# Fitting a minibinder to a greasy patch on a DUF4188 protein

How do you cover exposed tryptophans, leucines and valines without stranding the polar groups among them? That is the problem at this site on a DUF4188 domain-containing protein from Alkalicoccobacillus. Its hydrophobic side chains invite burial, but its histidine, lysines and loop backbone need water or a polar partner.

Target sequence: MKKNRVAVKPDAPLAVFIIGVKINKLWAVHSWLKSVLAMKPMVDELYRNKEELGFYHTEYYLSWRGVTLVQYWKSNEAIMSYSRGKKHTKAYKLFYQTAAANTSLGIFHEAYSIEPNQYHSLYVNMPESGLLKALENN

Starting minibinder, 69 residues in three helices: NPEVDILAGMMFVQVIAYAREGGIELNDALDDYLDLLERIIAAVTDPELLRLLERFAEVFAENVEKYRQ

The two are predicted to dock like this:
């Protein structure tokens, strides 16, 4: 890597989709383990179908009591189409059905549409990650 | 399954944090959770979940061993 300062040109619209789980009953590992593990197949499904779905990239963040995914998508319409699509939502539906029925977990998601020139980035001594990786891989 | 191993490592850190916050002796807290895992595994009947829990417990125990060195 030759550069220690990199920024993404903000000349395209994009969407950010945040999905998270919170483990409410931390010690009861049997009650949440399968549900949390189901996030991986969901992400794998997205990568297998990237271009069709308009999916760009996922970053994983482990926290005190949970896992948060920050995802980059072409548009909010692409996110909504994925949420409602039957063909490419098996893992998504399984995760949500399992997690919503599971009182040891909280689940949430948020979606944001971002217009061109309404975002800014800077990467100093960073590996390819986040928005940089999302837009570079497309 | 590398995701199970990550989650087991996360749990190890959480048990340590719990013990320190509560003024509990660390090795006692670790042993208590190992005992809890044994009881959970003994009660689970779903073979897929049991396999995952056995790996989880194995990796948790590995973290405990490294800590005690």
């Amino acid at each position: 890597m030759k550069k220690n300062r990199v920024a993404v040109k903000p000349d395209a619209p994009l969407a950010v989709f945040i999905i998270g789980v919170k483990i409410n009953k931390l010690w009861a590992v049997h009650s949440w383990l399968k549900s949390v593990l189901a996030m991986k197949p969901m992400v794998d499904e997205l990568y297998r179908n990237k271009e069709e779905l308009g999916f760009y990239h996922t970053e994983y963040y482990l926290s005190w009591r949970g896992v948060t995914l920050v995802q980059y998508w072409k548009s909010n319409e692409a996110i909504m189409s994925y949420s409602r699509g039957k063909k490419h939502t098996k893992a998504y539906k399984l995760f949500y059905q399992t997690a919503a029925a599971n009182t040891s977990l909280g689940i949430f998601h948020e979606a944001y549409s971002i217009e061109p020139n309404q975002y800014h980035s800077l990467y100093v001594n960073m590996p390819e990650s986040g928005l940089l990786k999302a837009l570079e891989n497309n | 399954n590398p995701e199970v191993d990550i989650l087991a490592g996360m749990m190890f850190v959480q048990v340590i944090a719990y013990a320190r916050e509560g003024g509990i002796e660390l090795n006692d807290a670790l042993d208590d959770y190992l005992d809890l895992l044994e009881r959970i595994i003994a009660a689970v009947t779903d073979p897929e979940l049991l396999r995952l829990l056995e790996r989880f417990a194995e990796v948790f125990a590995e973290n405990v061993e490294k800590y005690r060195q």

All structures and binding outcomes here are computed, not measured, with designs ranked by how a model scores their interface. Each mutant is made from the best binder so far, the incumbent, and compared with it. Mutations carry forward only when the mutant takes its place.

## 1. What does p.Leu52Met do?

Prediction: The mutant is a far poorer predicted binder. Leu52, in the binder's third helix, rests against target Leu37, and with methionine there the model finds no reliable pose. A branched leucine may fit this spot better than a longer, flexible chain.

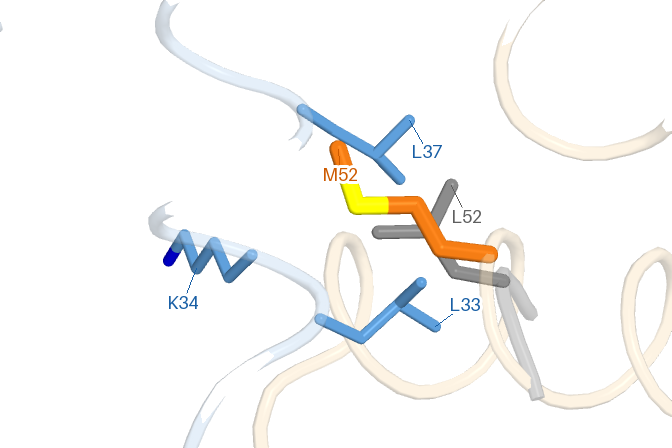
p.Leu52Met beside target Leu33, Lys34 and Leu37, with the old side chain gray, the new one orange and target residues blue. Only one of the repeated predictions is pictured each time, with dashes for its possible hydrogen bonds; the discussion ignores those that don't recur across predictions.

## 2. How does p.Val15Ile/p.Phe56Val fare?

Prediction: It is far inferior by the score. In the incumbent, Val15 meets target Trp27, while Phe56 covers target Val29 and Leu33. The mutant cannot be placed with confidence. Losing the large ring could leave a hollow, though neither mutation is tested alone.

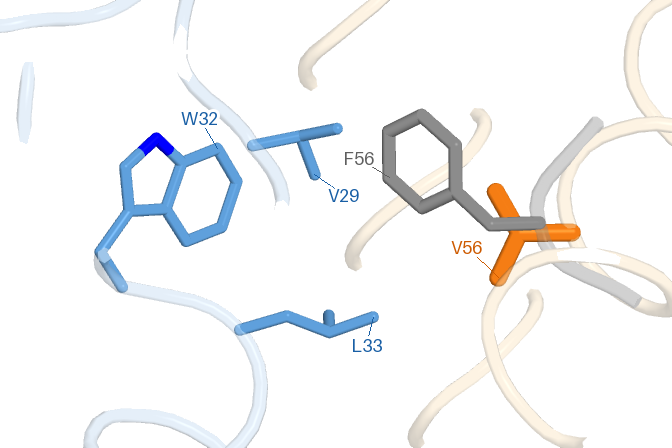
p.Phe56Val, laid onto the incumbent's pose, near target Val29, Trp32 and Leu33.

## 3. What comes of p.Leu37Thr/p.Leu53Ile?

Prediction: A much poorer predicted binder results. The binder's Leu37 only grazes target Val29, but its Leu53 nestles against target Val29, His30 and Leu33. No convincing complex emerges. Both replacements branch close to the backbone, which may disturb the helices or their packing.

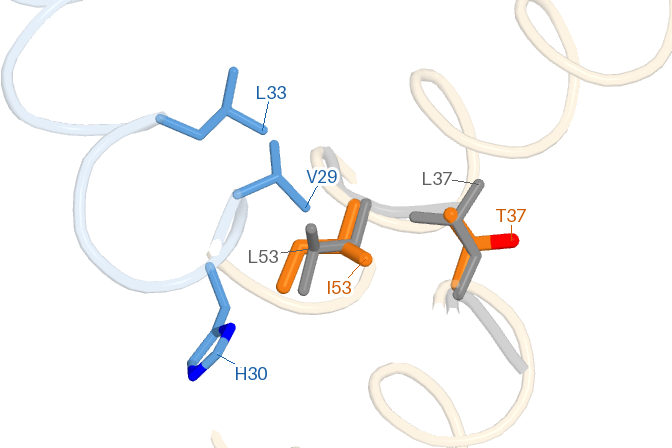
p.Leu37Thr/p.Leu53Ile, laid onto the incumbent's pose, with target Val29, His30 and Leu33.

## 4. What happens with p.Leu36Ser?

Prediction: This is a far better predicted binder, and it becomes the incumbent. Position 36, in the second helix, only brushes target Trp27 as either leucine or serine. Nearby, however, binder Asp32 gains a hydrogen bond to that tryptophan, suggesting that the smaller side chain lets the ring settle.

The first helix adjusts too. Its Met11 trades target Trp27 for Ile23, and its Gln14 gains contact with target Arg65 while losing a hydrogen bond to the target's Trp64 backbone.

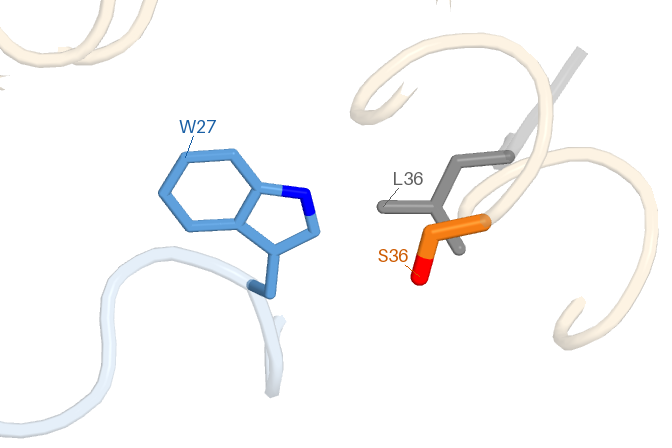
p.Leu36Ser next to target Trp27.

## 5. Does p.Tyr33Phe make a difference?

Prediction: By the score, it is far inferior to the Ser36 incumbent. Binder Tyr33 lies against target Leu26, Trp27 and Val29 and hydrogen-bonds to the leucine's backbone. Phenylalanine, lacking the hydroxyl, keeps only the latter two partners, and binder Gln14 also loses target Leu26. The hydroxyl probably helps anchor this loop.

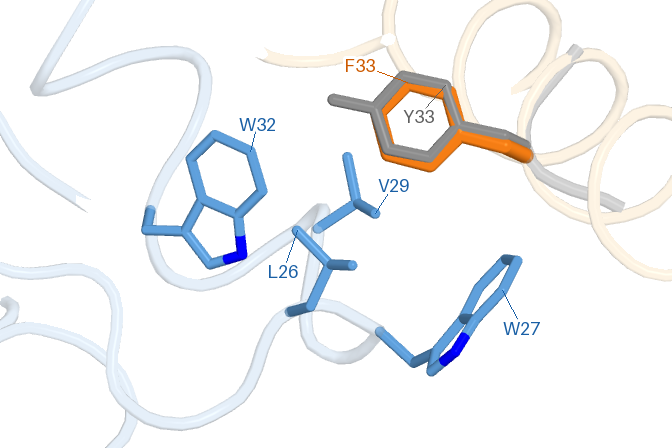
p.Tyr33Phe with target Leu26, Trp27, Val29 and Trp32, the old binder laid onto the new pose.

## 6. Where does p.Gln14Gly/p.Phe56His rank?

Prediction: The pair makes a poorer predicted binder. Binder Gln14 contacts target Leu26, Trp64 and Arg65, hydrogen-bonding to the last; glycine hardly reaches the tryptophan. Binder Phe56 presses on target Val29 and Trp32, whereas histidine skims Val29 and Leu33. Binder Tyr33 also loses its hydrogen bond. Gains elsewhere, including a salt bridge from binder Glu3 to target Lys40, apparently fail to compensate.

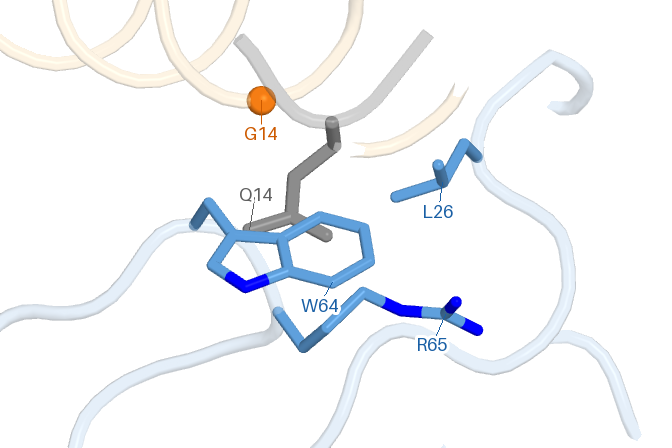
p.Gln14Gly beside target Leu26, Trp64 and Arg65.

## 7. What about p.Met11Ser/p.Ile40Gln?

Prediction: This mutant is far inferior by the score. The incumbent's Met11 sits among target Ile23, Leu26 and Trp32, and its Ile40 touches target His30. The mutant's placement is uncertain. Small, polar serine seems ill suited to that hydrophobic cluster, although its effect is not isolated.

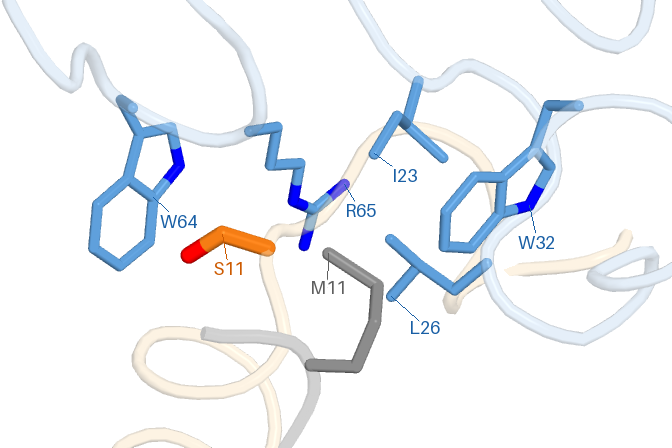
p.Met11Ser, laid onto the incumbent's pose, among target Ile23, Leu26 and Trp32.

## 8. How does p.Met11Trp/p.Gln14Tyr compare?

Prediction: It is a poorer predicted binder. Both aromatics keep their predecessors' packing partners and hydrogen-bond to the target backbone, at Leu26 and Arg65 respectively. Elsewhere, binder Tyr33 and Leu37 lose target Val29, and binder Phe56 loses target Trp32. Extra bulk on the first helix may lever the other two away.

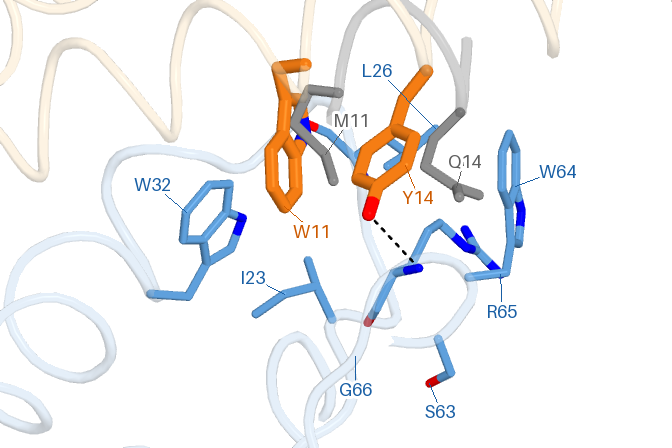
p.Met11Trp/p.Gln14Tyr with target Ile23, Leu26, Trp32, Trp64 and Arg65.

## 9. What follows from p.Tyr33Leu/p.Phe56Val?

Prediction: The result is greatly inferior by the score. The two original rings share target Val29 and between them reach target Leu26, Trp27 and Trp32. Without them no dependable pose appears, plausibly because smaller aliphatic groups cover less surface and cannot supply tyrosine's hydrogen bond.

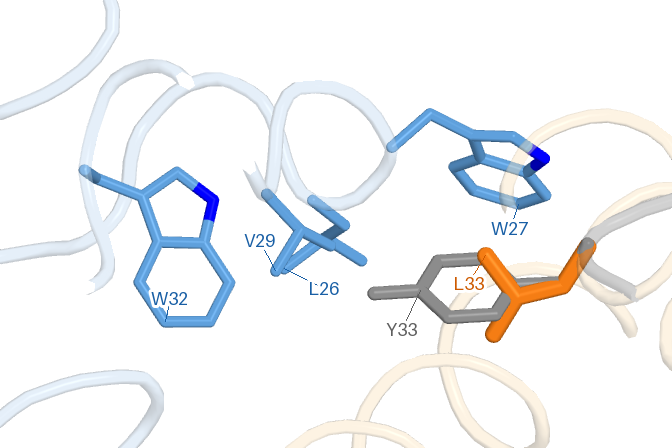
p.Tyr33Leu, laid onto the incumbent's pose, near target Leu26, Trp27 and Val29.

## 10. What does p.Tyr18Met/p.Asp46Glu change?

Prediction: It yields a much poorer predicted binder. Binder position 18 switches from target Trp27 to Leu26, while loop position 46 keeps its salt bridge to target Lys34. Binder Asp32 and Tyr33 both lose their hydrogen bonds to the target loop, which may explain the drop; either mutation could be responsible.

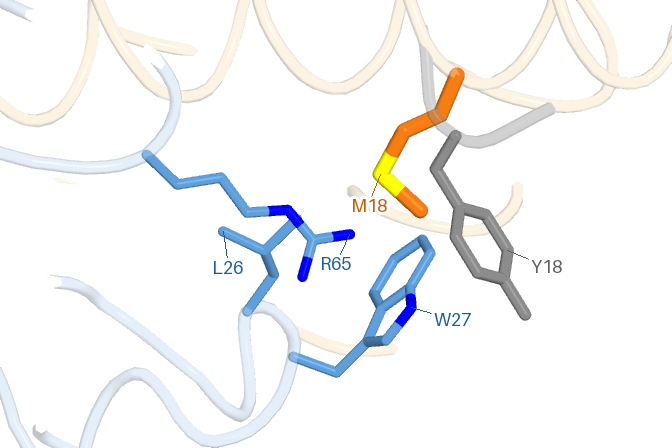
p.Tyr18Met beside target Leu26, Trp27 and Arg65.

## 11. How does p.Val4Met/p.Leu52Asp do?

Prediction: By the score, this one is far inferior. Binder Val4 and Leu52 both lean on target Leu37, and the model cannot confidently position the mutant. Burying a charged aspartate against leucine is likely costly, though methionine may contribute.

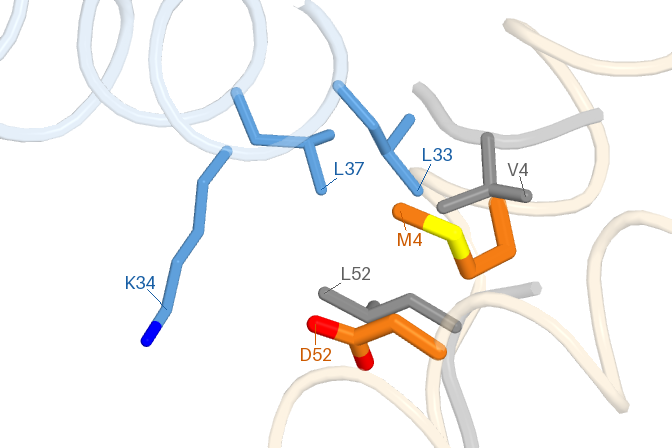
p.Val4Met/p.Leu52Asp with target Leu33, Lys34 and Leu37.

## 12. What is the effect of p.Met10Leu/p.Met11Trp?

Prediction: The mutant is a far poorer predicted binder. Binder Met10 makes only glancing contacts, while Met11 fits against target Ile23, Leu26 and Trp32. Tryptophan may be too bulky here, as mutant 8 suggests, but there is no trustworthy pose to check.

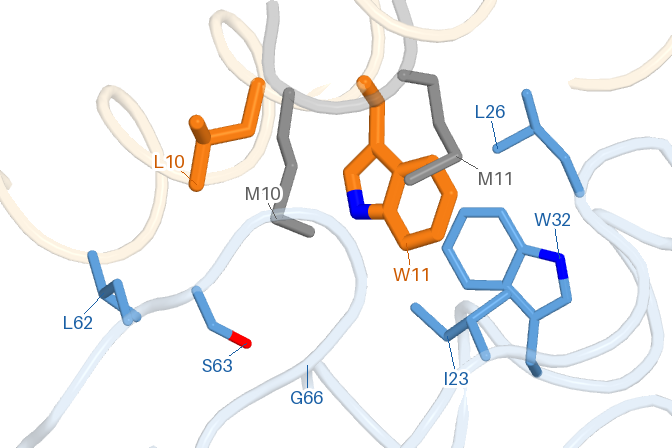
p.Met10Leu/p.Met11Trp near target Ile23, Leu26, Trp32 and Leu62.

## 13. What happens with p.Tyr33Val/p.Phe56Trp?

Prediction: It proves far inferior by the score. Valine removes the binder's hydrogen bond to target Leu26, and tryptophan enlarges the ring facing target Val29 and Trp32. The binding geometry is unresolved. Added bulk at one position seemingly cannot replace what the other loses.

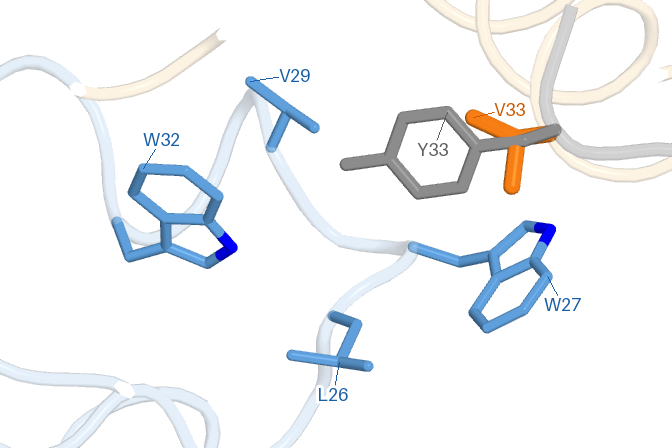
p.Tyr33Val, laid onto the incumbent's pose, beside target Leu26, Trp27 and Val29.

## 14. Where does p.Met10Thr rank?

Prediction: It is about level by the score, so the incumbent stays. Binder Met10 lightly touches target Ile23, Leu62, Ser63 and Gly66; threonine makes no lasting contact. Target Leu26 meanwhile swaps binder Met11 for Tyr18. Position 10 appears to contribute little in this design.

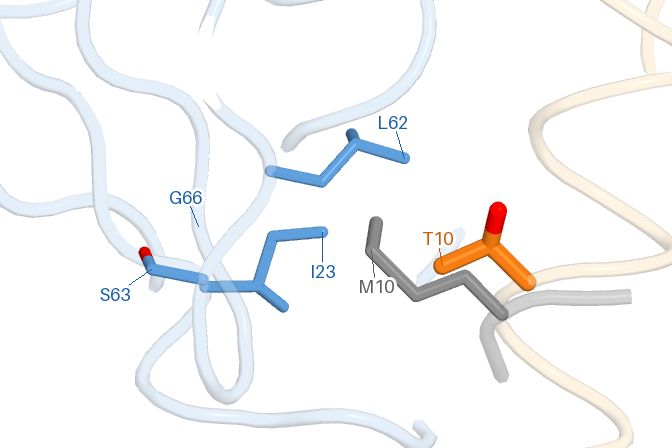
p.Met10Thr with target Ile23, Leu62, Ser63 and Gly66.

## 15. What comes of p.Met10Gly/p.Tyr18Gln?

Prediction: Together they give a poorer predicted binder. Binder Gln18 still meets target Trp27, but Gly10 has no stable partner, and other first-helix residues lose packing against target Ile23, Trp64 and Arg65. Glycine may loosen the helix, or glutamine may cover the tryptophan less well.

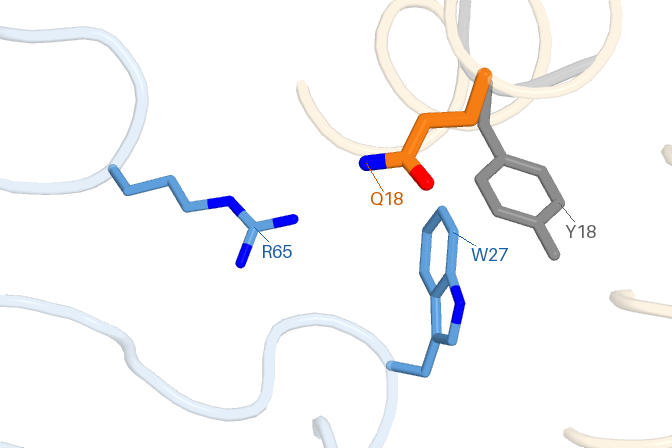
p.Tyr18Gln near target Trp27 and Arg65, the old binder laid onto the new pose.

## 16. How does p.Gln14Gly/p.Ile40Gln fare?

Prediction: It is superior by the score, and both mutations join Ser36 in the new incumbent. Where binder Ile40 simply rests on target His30, glutamine hydrogen-bonds to that histidine and to the backbone of target Trp27, Val29 and His30, while packing against Ala28 and His30. Binder Gly14 gives up the hydrogen bond to target Arg65, but binder Met11 now reaches target Trp64.

An amide both donates and accepts hydrogen bonds, making Gln40 a plausible source of the gain. Neither mutation is tested alone, however, and each loses with another partner, in mutants 6 and 7.

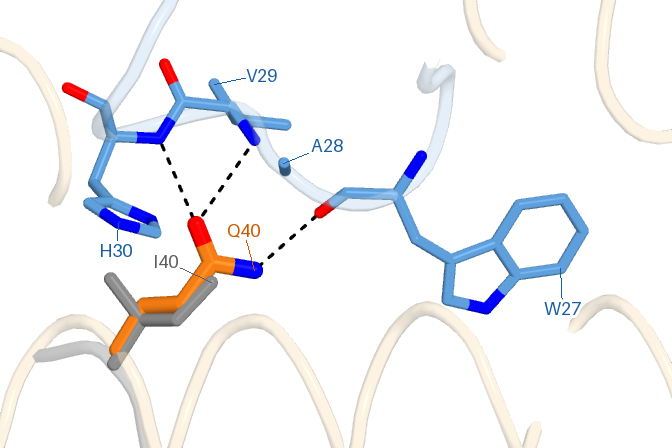
p.Ile40Gln beside target Trp27, Ala28, Val29 and His30.

## 17. What does p.Tyr18Ile do?

Prediction: The mutant is a comparable predicted binder and is not carried forward. Isoleucine keeps tyrosine's contacts with target Leu26 and Trp27 and adds target Trp64. Hydrophobic coverage seems sufficient here, without a ring or hydroxyl.

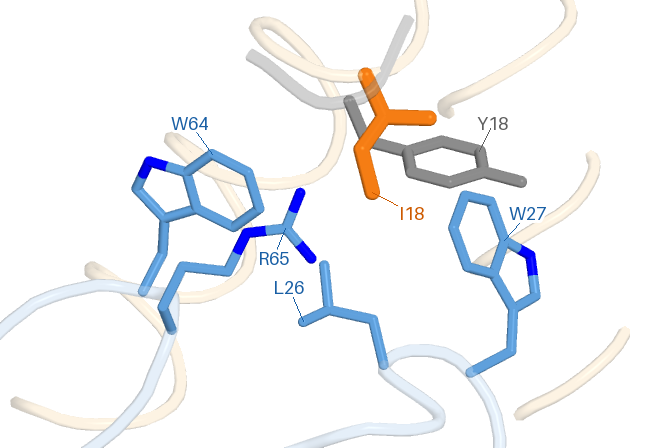
p.Tyr18Ile among target Leu26, Trp27, Trp64 and Arg65.

## 18. How does p.Ser36Phe compare?

Prediction: It is far inferior by the score. Phenylalanine lies against target Trp27, which serine scarcely reaches, but binder Met10, Met11 and Tyr18 lose target Leu62, Trp64 and Leu26 respectively. As with the original leucine, a large group here may hinder the wider fit.

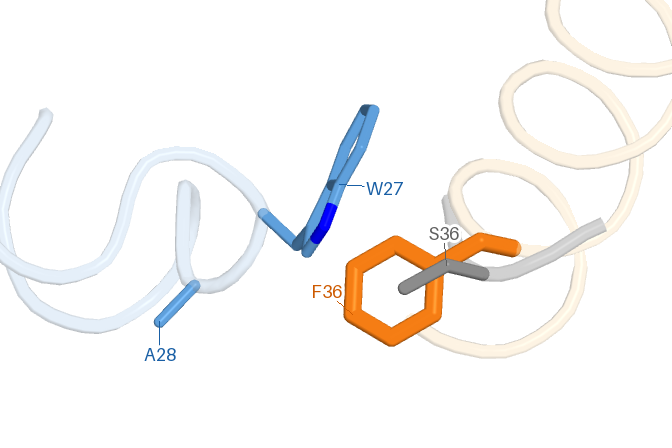
p.Ser36Phe next to target Trp27 and Ala28.

## 19. What about p.Tyr18Asn/p.Gln40Ile?

Prediction: A much poorer predicted binder emerges. Binder Ile40 touches target Val29 and His30 but cannot make glutamine's hydrogen bonds, and Asn18 retains little of tyrosine's contact with target Leu26 and Trp27. Binder Val15 and Asp32 also lose that tryptophan. Both mutations may loosen the modelled grip on the loop.

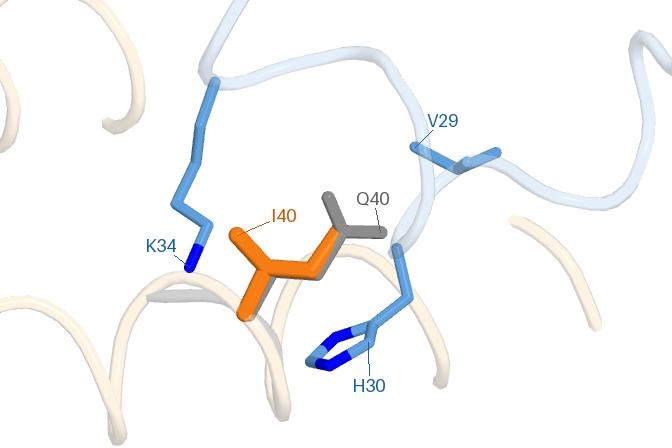
p.Gln40Ile with target Val29, His30 and Lys34, the old binder laid onto the new pose.

## What this target wants

The best design overall is mutant 16, carrying p.Gln14Gly/p.Leu36Ser/p.Ile40Gln, a far better predicted binder than the start.

Final sequence: NPEVDILAGMMFVGVIAYAREGGIELNDALDDYLDSLERQIAAVTDPELLRLLERFAEVFAENVEKYRQ

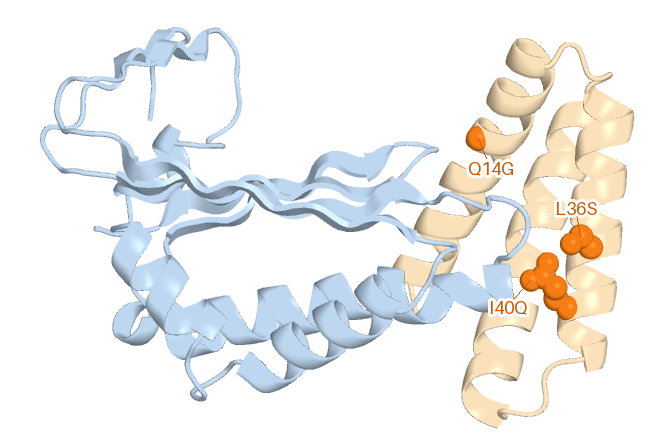
The final complex, with the target pale blue, the binder pale orange and side chains that differ from the start as orange spheres.

The predictions favor closely fitted hydrophobic side chains: binder Leu52 against target Leu37, binder Leu53 and Phe56 around target Val29, and binder Met11 against target Ile23 and Trp32. Of these, only Leu52 is tested alone. Binder position 18 accepts tyrosine or isoleucine, and binder Asp46 and Glu48 pair with target Lys34.

They also favor polar partners for the target stretch from Leu26 to His30. The binder supplies the Tyr33 hydroxyl, the Asp32 carboxylate and the Gln40 amide, the last favored in combination with Gly14. A small serine at binder position 36 appears to leave room for target Trp27.

The changes to avoid in the binder, by these predictions, are bulk at 36, loss of the hydroxyl at 33 and replacement of Leu52. Paired mutations also caution against resizing Met11 or Phe56, or putting polar groups at the hydrophobic contacts.